Edits to a minibinder against a bacterial VOC domain-containing protein

The target is a bacterial VOC domain-containing protein.

Target sequence: MRPPVAPYLTVSPAMAAIAYYVSVFGARQKAIMPAFDGVRIMHCELEINGGSVMLADAFSEFGHTRVPLPGELATASVSLEYAEAKMVDDIFAKATGLGAKGETNPVNSFWGTRVATFRDPFGHRWILNAPIA

Starting binder sequence: SEKFKKKLEKTSKKFRELVKAGIGQMTDEDLKENLKYAKEFYGQDPKKLEIYEDYVDLFKLYRGEEKIDKIVKKL

Predicted starting complex, target first:
Amino acid sequence: MRPPVAPYLTVSPAMAAIAYYVSVFGARQKAIMPAFDGVRIMHCELEINGGSVMLADAFSEFGHTRVPLPGELATASVSLEYAEAKMVDDIFAKATGLGAKGETNPVNSFWGTRVATFRDPFGHRWILNAPIA
Amino acid sequence: SEKFKKKLEKTSKKFRELVKAGIGQMTDEDLKENLKYAKEFYGQDPKKLEIYEDYVDLFKLYRGEEKIDKIVKKL
């Protein structure tokens, strides 16, 4: 079943991004449409934590998308809700261990959640949340 | 097809392994939805029909011709 709304990320190389998201989030490929240039992925849908995140390589020859630039502030973030606080810590450790830059280390917020944030190696920002109890 | 297989051979090994793993882990529902999407996006446009057919061939390669033919027939 396709979600009514999903983030669509531009990444490069998409093959590396898919491998990264599989390793960090346990992502499952639901759809994959390779470009027949032998290198780029034209469309990929990943199941992450029961939801969907879509991605593709930059096809800058079409003039619509680019990857995030180094050092650029994020204009959007993908927020993930987990059932257990331990998942926040575990995923943050995997993400940073595989090259993400941590922004907010796992911490208990005053509003009652375990929270962490990071920028993945492809420049996209992720927010991890779970209830403390 | 032989034309599709020649196109595929020109891709990198890493690319083929990633795509094989992705298609290989799809549930039957994922396969159906993926092929339905490809038909809607490519298969309705005569200019993109070859792309759609290559996409179907790719799924046949990794999940079997009989299984994929059965799904495509019902789309």

All structures and changes in binding described here are computed predictions, not experimental observations.

Round 1. With F15N and Y55F, the binder is predicted to bind worse than the starting design, which remains the running best. F15 lies against target M15, P34, G38, V39 and I41, while Y55 touches target M33 and hydrogen-bonds to the backbone of target I32. The variant cannot be placed reliably. Losing the F15 ring, the Y55 hydroxyl or both could be responsible.

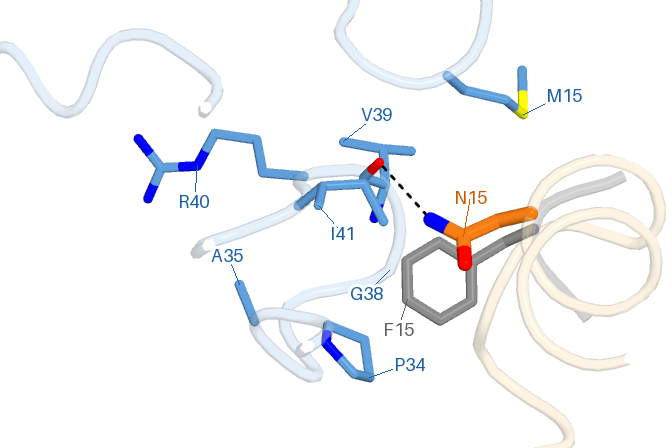
The F15N edit, with the old side chain in gray, the new one in orange, and target residues including M15, P34 and I41 in blue. Throughout, dashed lines are the polar contacts of just the one model drawn; the text goes by what most predictions agree on, which may be fewer bonds.

Round 2. E29D and Y37K leave predicted binding about the same and are not kept. E29 grazes target M1, whereas the shorter D29 makes no lasting contact. Y37 rests on target R2 and M33, and K37 retains only R2, bringing like charges together. The contacts do not explain why this is tolerated.

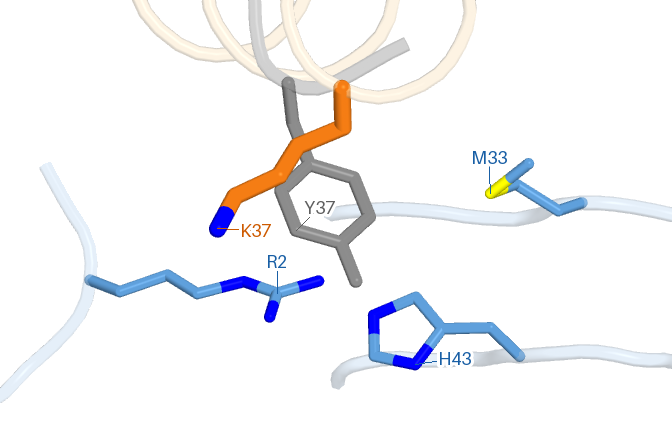
The Y37K edit beside target R2, M33 and H43.

Round 3. The Q25L variant is predicted to bind worse and is dropped. Q25, in helix 1, sits against target R28, and no dependable pose emerges with leucine. A polar amide may suit the surroundings of this arginine better than a hydrocarbon does.

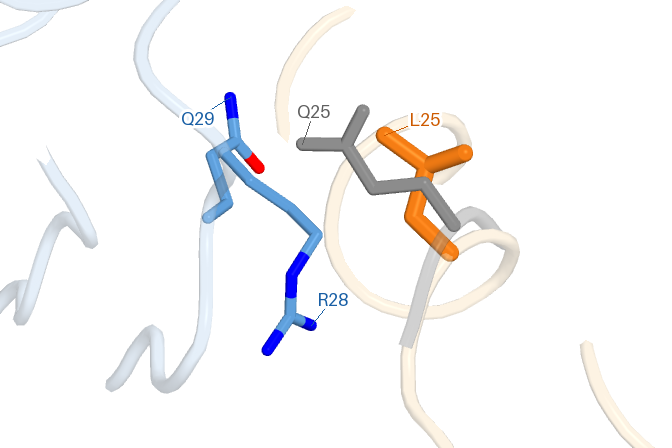
The Q25L edit with target R28 and Q29.

Round 4. D30E gives a design that is predicted to bind better and becomes the running best. Both acids, in helix 2, form a salt bridge with target R28 and lean on target K30. The longer glutamate may reach the arginine more comfortably, despite approaching the like charge of target E47. The backbone of binder L18 also gains a hydrogen bond to target Q29.

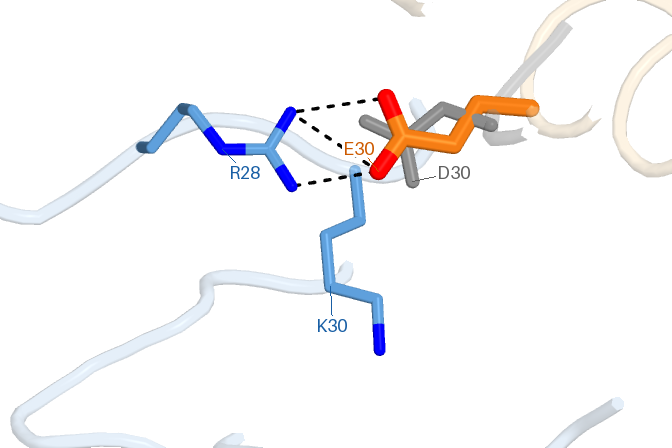
The D30E edit with target R28 and K30.

Round 5. With L49K, the design is predicted to bind worse, and leucine stays. Neither side chain at this helix 3 position holds a contact with the target, and a new one between binder E33 and target M1 does not account for the decline. The charge might instead disturb the binder's own fold.

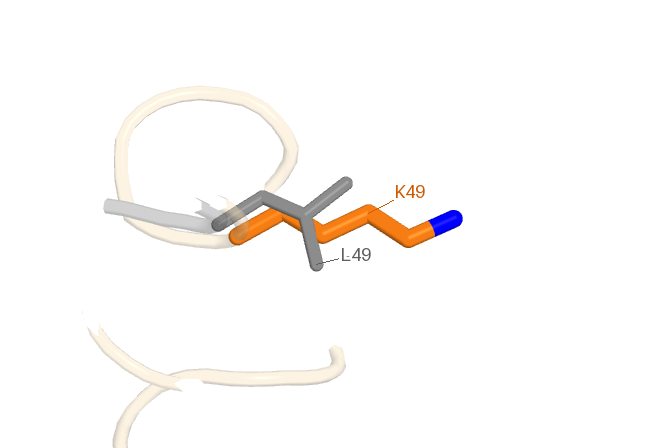
The L49K edit, with no target residue near enough to show.

Round 6. A design carrying L8Y, L18F and F41I is predicted to bind better, and all three edits go forward. In helix 1, Y8 reaches target F36, where L8 had no stable partner. F18 keeps the leucine's contacts with target M15 and I18 and adds I32 and I41, though the backbone bond to target Q29 disappears. Binder position 41 stays marginal, brushing target M33 instead of M42. Elsewhere, binder F4 and K7 meet target F36, binder Y37 meets target H43, and binder Q25 eases away from target R28. Fuller coverage of hydrophobic surface is a plausible cause, but no single edit can be credited.

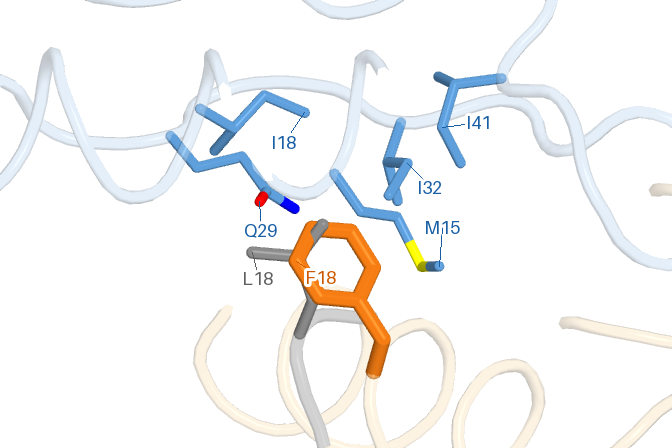
The L18F edit among target M15, I18, Q29, I32 and I41.

Round 7. After T11D and K74E, the design is predicted to bind better and takes over as the running best. D11 lies against target G38 just as the threonine did, and position 74, in helix 4, engages the target in neither form. Binder F15 picks up target R40 and I41, binder M26 moves from target A31 to K30, and binder K7 and Y8 release target F36. The gain may reflect this resettling or the binder's more negative charge.

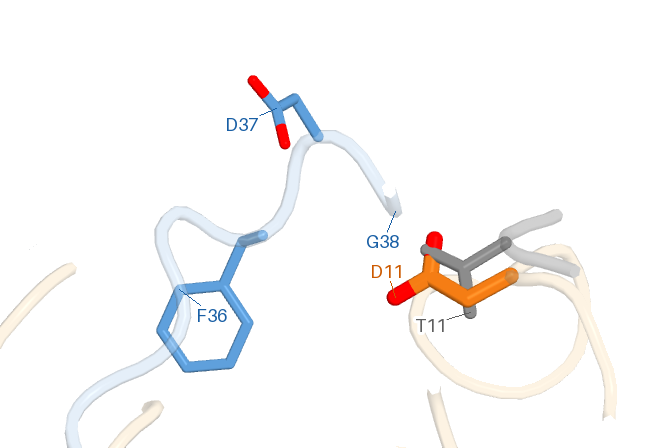
The T11D edit next to target F36, D37 and G38.

Round 8. The E30P and D54E variant is predicted to bind far worse and is discarded. In the running best, E30 pairs with target R28 and D54 touches target F36, but the variant has no trustworthy pose. Proline cannot form the salt bridge and tends to distort helices, making it the likelier cause, although D54E may contribute.

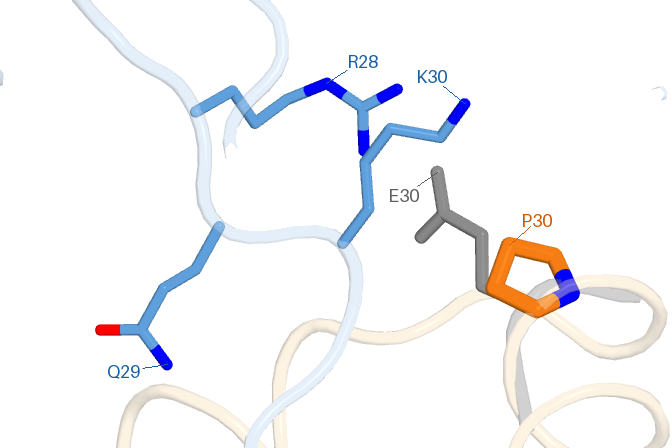
The E30P edit with target R28, Q29 and K30.

Round 9. With Y55F alone, the binder is predicted to bind worse, so tyrosine is retained. Y55, in helix 3, covers target M33, P34 and F36, and its hydrogen bond now goes to the backbone of P34. Phenylalanine keeps that packing and adds target M42, but lacks the hydroxyl. Binder Y42 also gains target M42, while binder A38 loses target M33. The extra packing apparently does not make up for the missing bond.

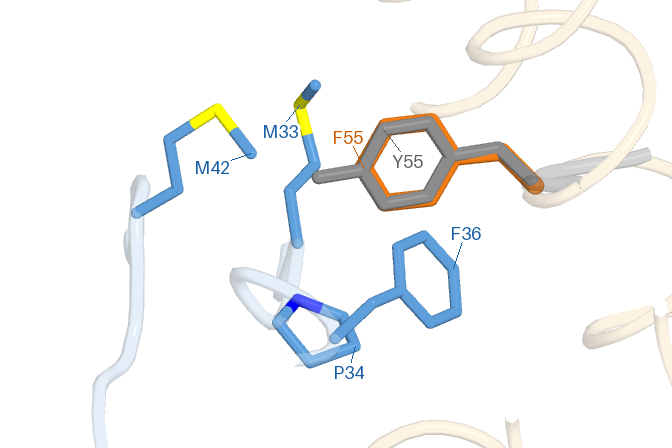
The Y55F edit with target M33, P34, F36 and M42.

Round 10. With F15T and Y55M, the design is predicted to bind about as well as the running best, which stands. T15 retains only target M15 from the ring's broad packing but hydrogen-bonds to the backbone of target G38, and M55 keeps only target M33. The pose shifts: binder K7 and Y8 reach target F36, and Y8 also meets target P34, while binder N34 loses target A31 and I32 and binder Y37 loses target M33. The new arrangement may compensate for the missing rings.

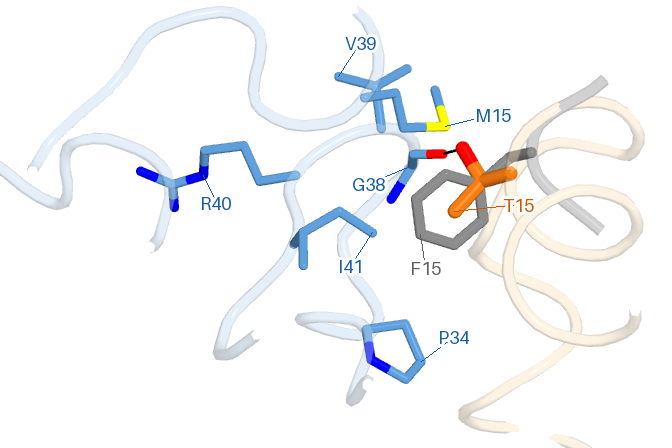
The F15T edit with target M15, P34 and G38 through I41.

Round 11. F15L and Q25I yield a design predicted to bind far worse, and neither is adopted. F15 spans target M15, P34 and the loop from G38 to I41, whereas Q25 only skims target R28 and Q29. The new contacts cannot be assigned with confidence. Leucine may cover the loop less well, but round 3 suggests that a hydrophobic residue at binder position 25 carries its own cost.

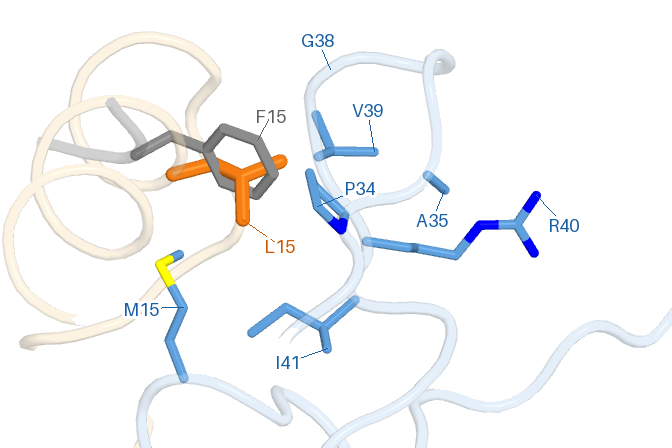
The F15L edit near target M15, P34, V39 and I41.

Round 12. The F4V variant is predicted to bind better and becomes the running best. F4, early in helix 1, touches target F36, while the smaller valine has no persistent contact. Further along the helix, the backbone of binder G22 gains a hydrogen bond to target Q29. Removing the ring may let the whole helix seat more favorably.

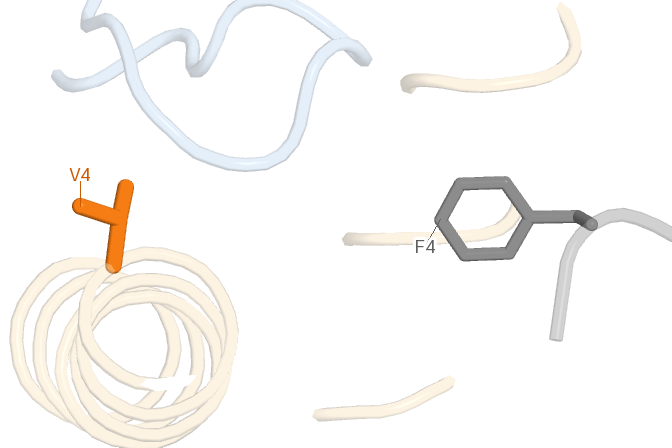
The F4V edit, with the old binder overlaid on the new pose and no target residue close enough to draw.

Round 13. With F18T and I23Y, the design is predicted to bind far worse and is set aside. T18 keeps target M15 and makes a backbone hydrogen bond to target Q29, but gives up target I18 and I32. Y23 lies on target I32 and bonds to its backbone, where I23 made only glancing contact. Binder Q25 and N34 gain hydrogen bonds to the target backbone, while binder G22 loses target Q29 and binder A38 loses target M33. The added polar contacts seem a poor substitute for the F18 ring, though the edits are not tested separately.

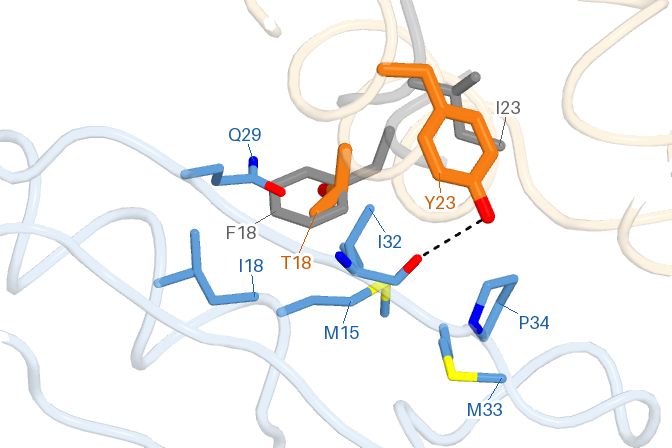
The F18T and I23Y edits with target residues including M15, I18, Q29 and I32.

Round 14. The I51L variant is predicted to bind far worse, and isoleucine remains. Either residue at this helix 3 position only grazes target F36, and binder M26 trades target K30 for I32. These small differences do not explain so large a loss.

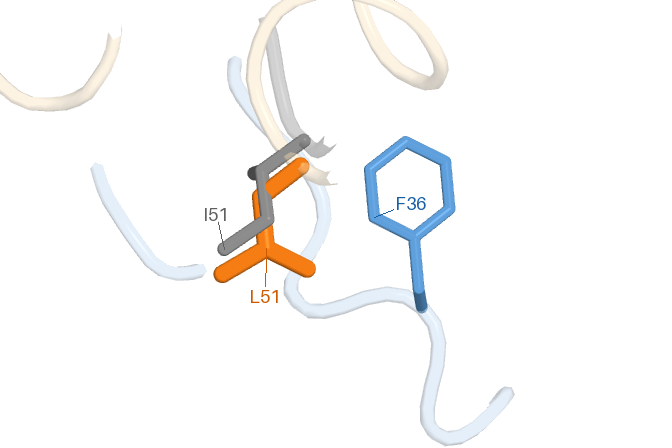
The I51L edit beside target F36.

Round 15. With E29H, the binder is predicted to bind worse, and the edit is not kept. E29 has no regular target partner, whereas H29 hydrogen-bonds to the backbone of target M1. Meanwhile, the bond between binder G22 and target Q29 is lost. A bond to a probably mobile chain end may be worth less than one to a strand residue.

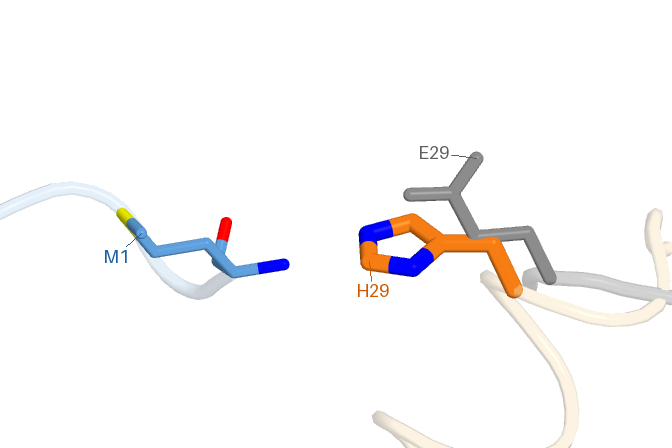
The E29H edit beside target M1.

Round 16. F18E and E40Y produce a variant predicted to bind far worse, leaving the running best unchanged. F18 sits on target M15, I18 and I32, and E40 forms a salt bridge with target R2. The variant's placement is uncertain, but introducing a charge at a hydrophobic patch and removing one beside an arginine could each be costly.

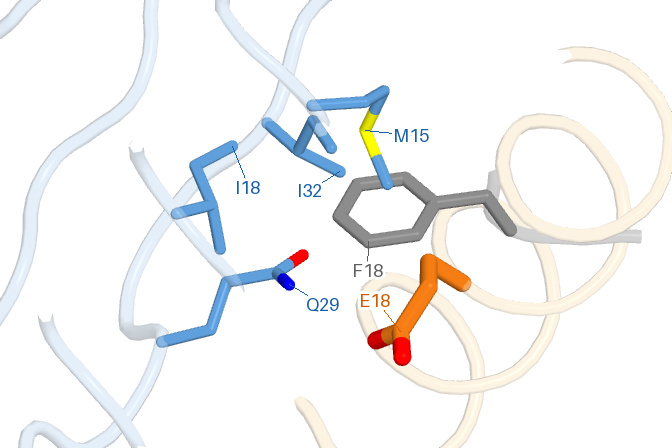
The F18E edit with target M15, I18, Q29 and I32.

Round 17. The Y55A design is predicted to bind far worse and is rejected. Alanine still touches target M33 but loses target P34 and F36, along with the backbone hydrogen bond. Binder Y37, A38 and Y42 all lose target M33 as well. The drop exceeds that in round 9, suggesting that bulk here supports the neighboring contacts.

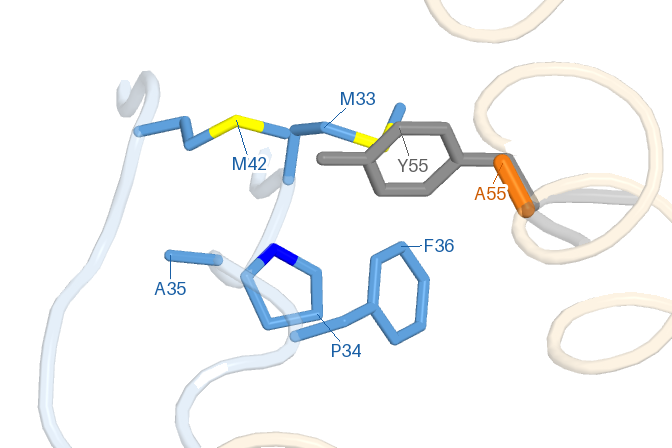
The Y55A edit with target M33 through F36 and M42.

Round 18. With F15Q and V19M, the binder is predicted to bind far worse, and both edits are dropped. F15 and V19 share target P34, and F15 also covers the target loop from G38 to I41. No reliable pose is found for the variant. Glutamine may replace the ring's packing poorly, or methionine may crowd the proline.

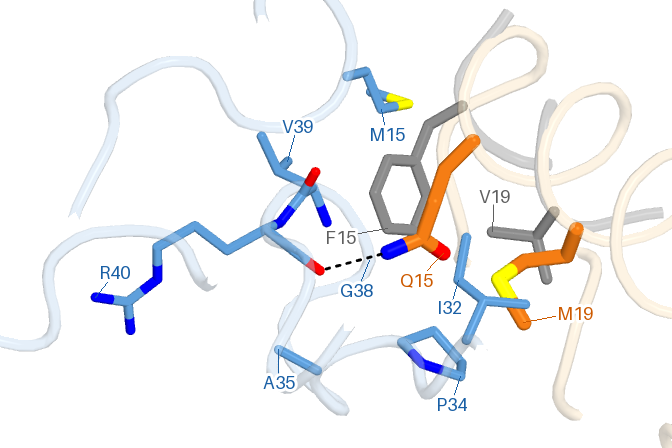
The F15Q and V19M edits with target residues including M15, I32, P34 and V39.

Round 19. The N34L variant is predicted to bind far worse and is not carried forward. N34, in helix 2, rests on target A31 and hydrogen-bonds to the backbone of target I32. With leucine, the binder cannot be positioned with confidence. Leucine is similar in size but has no side-chain amide, so the lost bond is a likely cause.

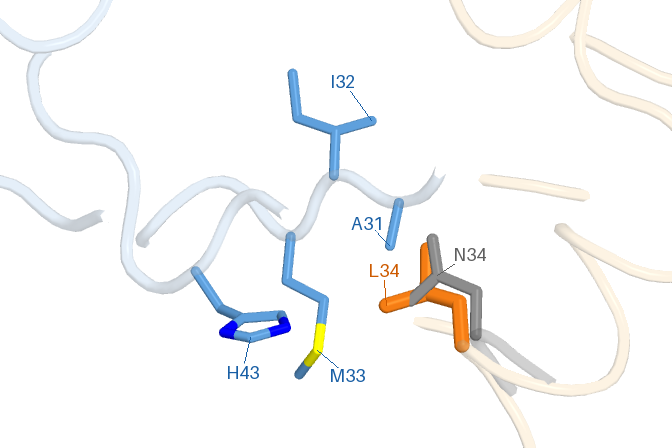
The N34L edit, overlaid on the earlier design's pose, with target A31, I32, M33 and H43.

The best design overall comes from round 12 and carries F4V, L8Y, T11D, L18F, D30E, F41I and K74E. It is predicted to bind far better than the starting design, with moderate confidence in the modelled interface.

Final binder sequence: SEKVKKKYEKDSKKFREFVKAGIGQMTDEELKENLKYAKEIYGQDPKKLEIYEDYVDLFKLYRGEEKIDKIVKEL

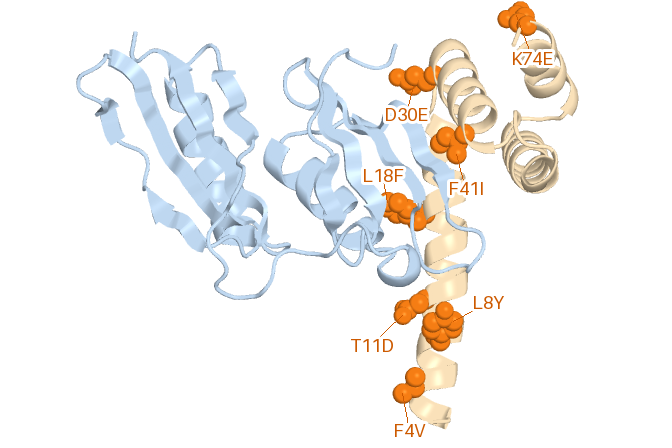
The final complex, with the target in pale blue, the binder in pale orange, and side chains that differ from the start as orange spheres.

Against this target, the predictions favor hydrophobic packing combined with hydrogen bonds to the target backbone. On binder helix 1, they favor phenylalanine at position 18, over target M15, I18 and I32, and at position 15, over target P34 and the loop from G38 to I41. Valine is preferred to phenylalanine at binder position 4. On helix 3, tyrosine at position 55 supplies both a ring for target M33, P34 and F36 and a hydroxyl for the P34 backbone. On helix 2, the favored residues are asparagine at position 34, bonded to the backbone of target I32, and glutamate at position 30, paired with target R28. Binder E40 similarly pairs with target R2, though its contribution is not isolated.

The predictions disfavor leucine at binder positions 25, 34 and 51, lysine at 49 and histidine at 29, so even positions with little target contact need care. Designs with proline at binder position 30 or a polar residue at 18 also fare poorly, although each carries another edit. Replacing binder F15 or Y55 is generally unfavorable, and is tolerated only when F15T and Y55M come together in a shifted pose.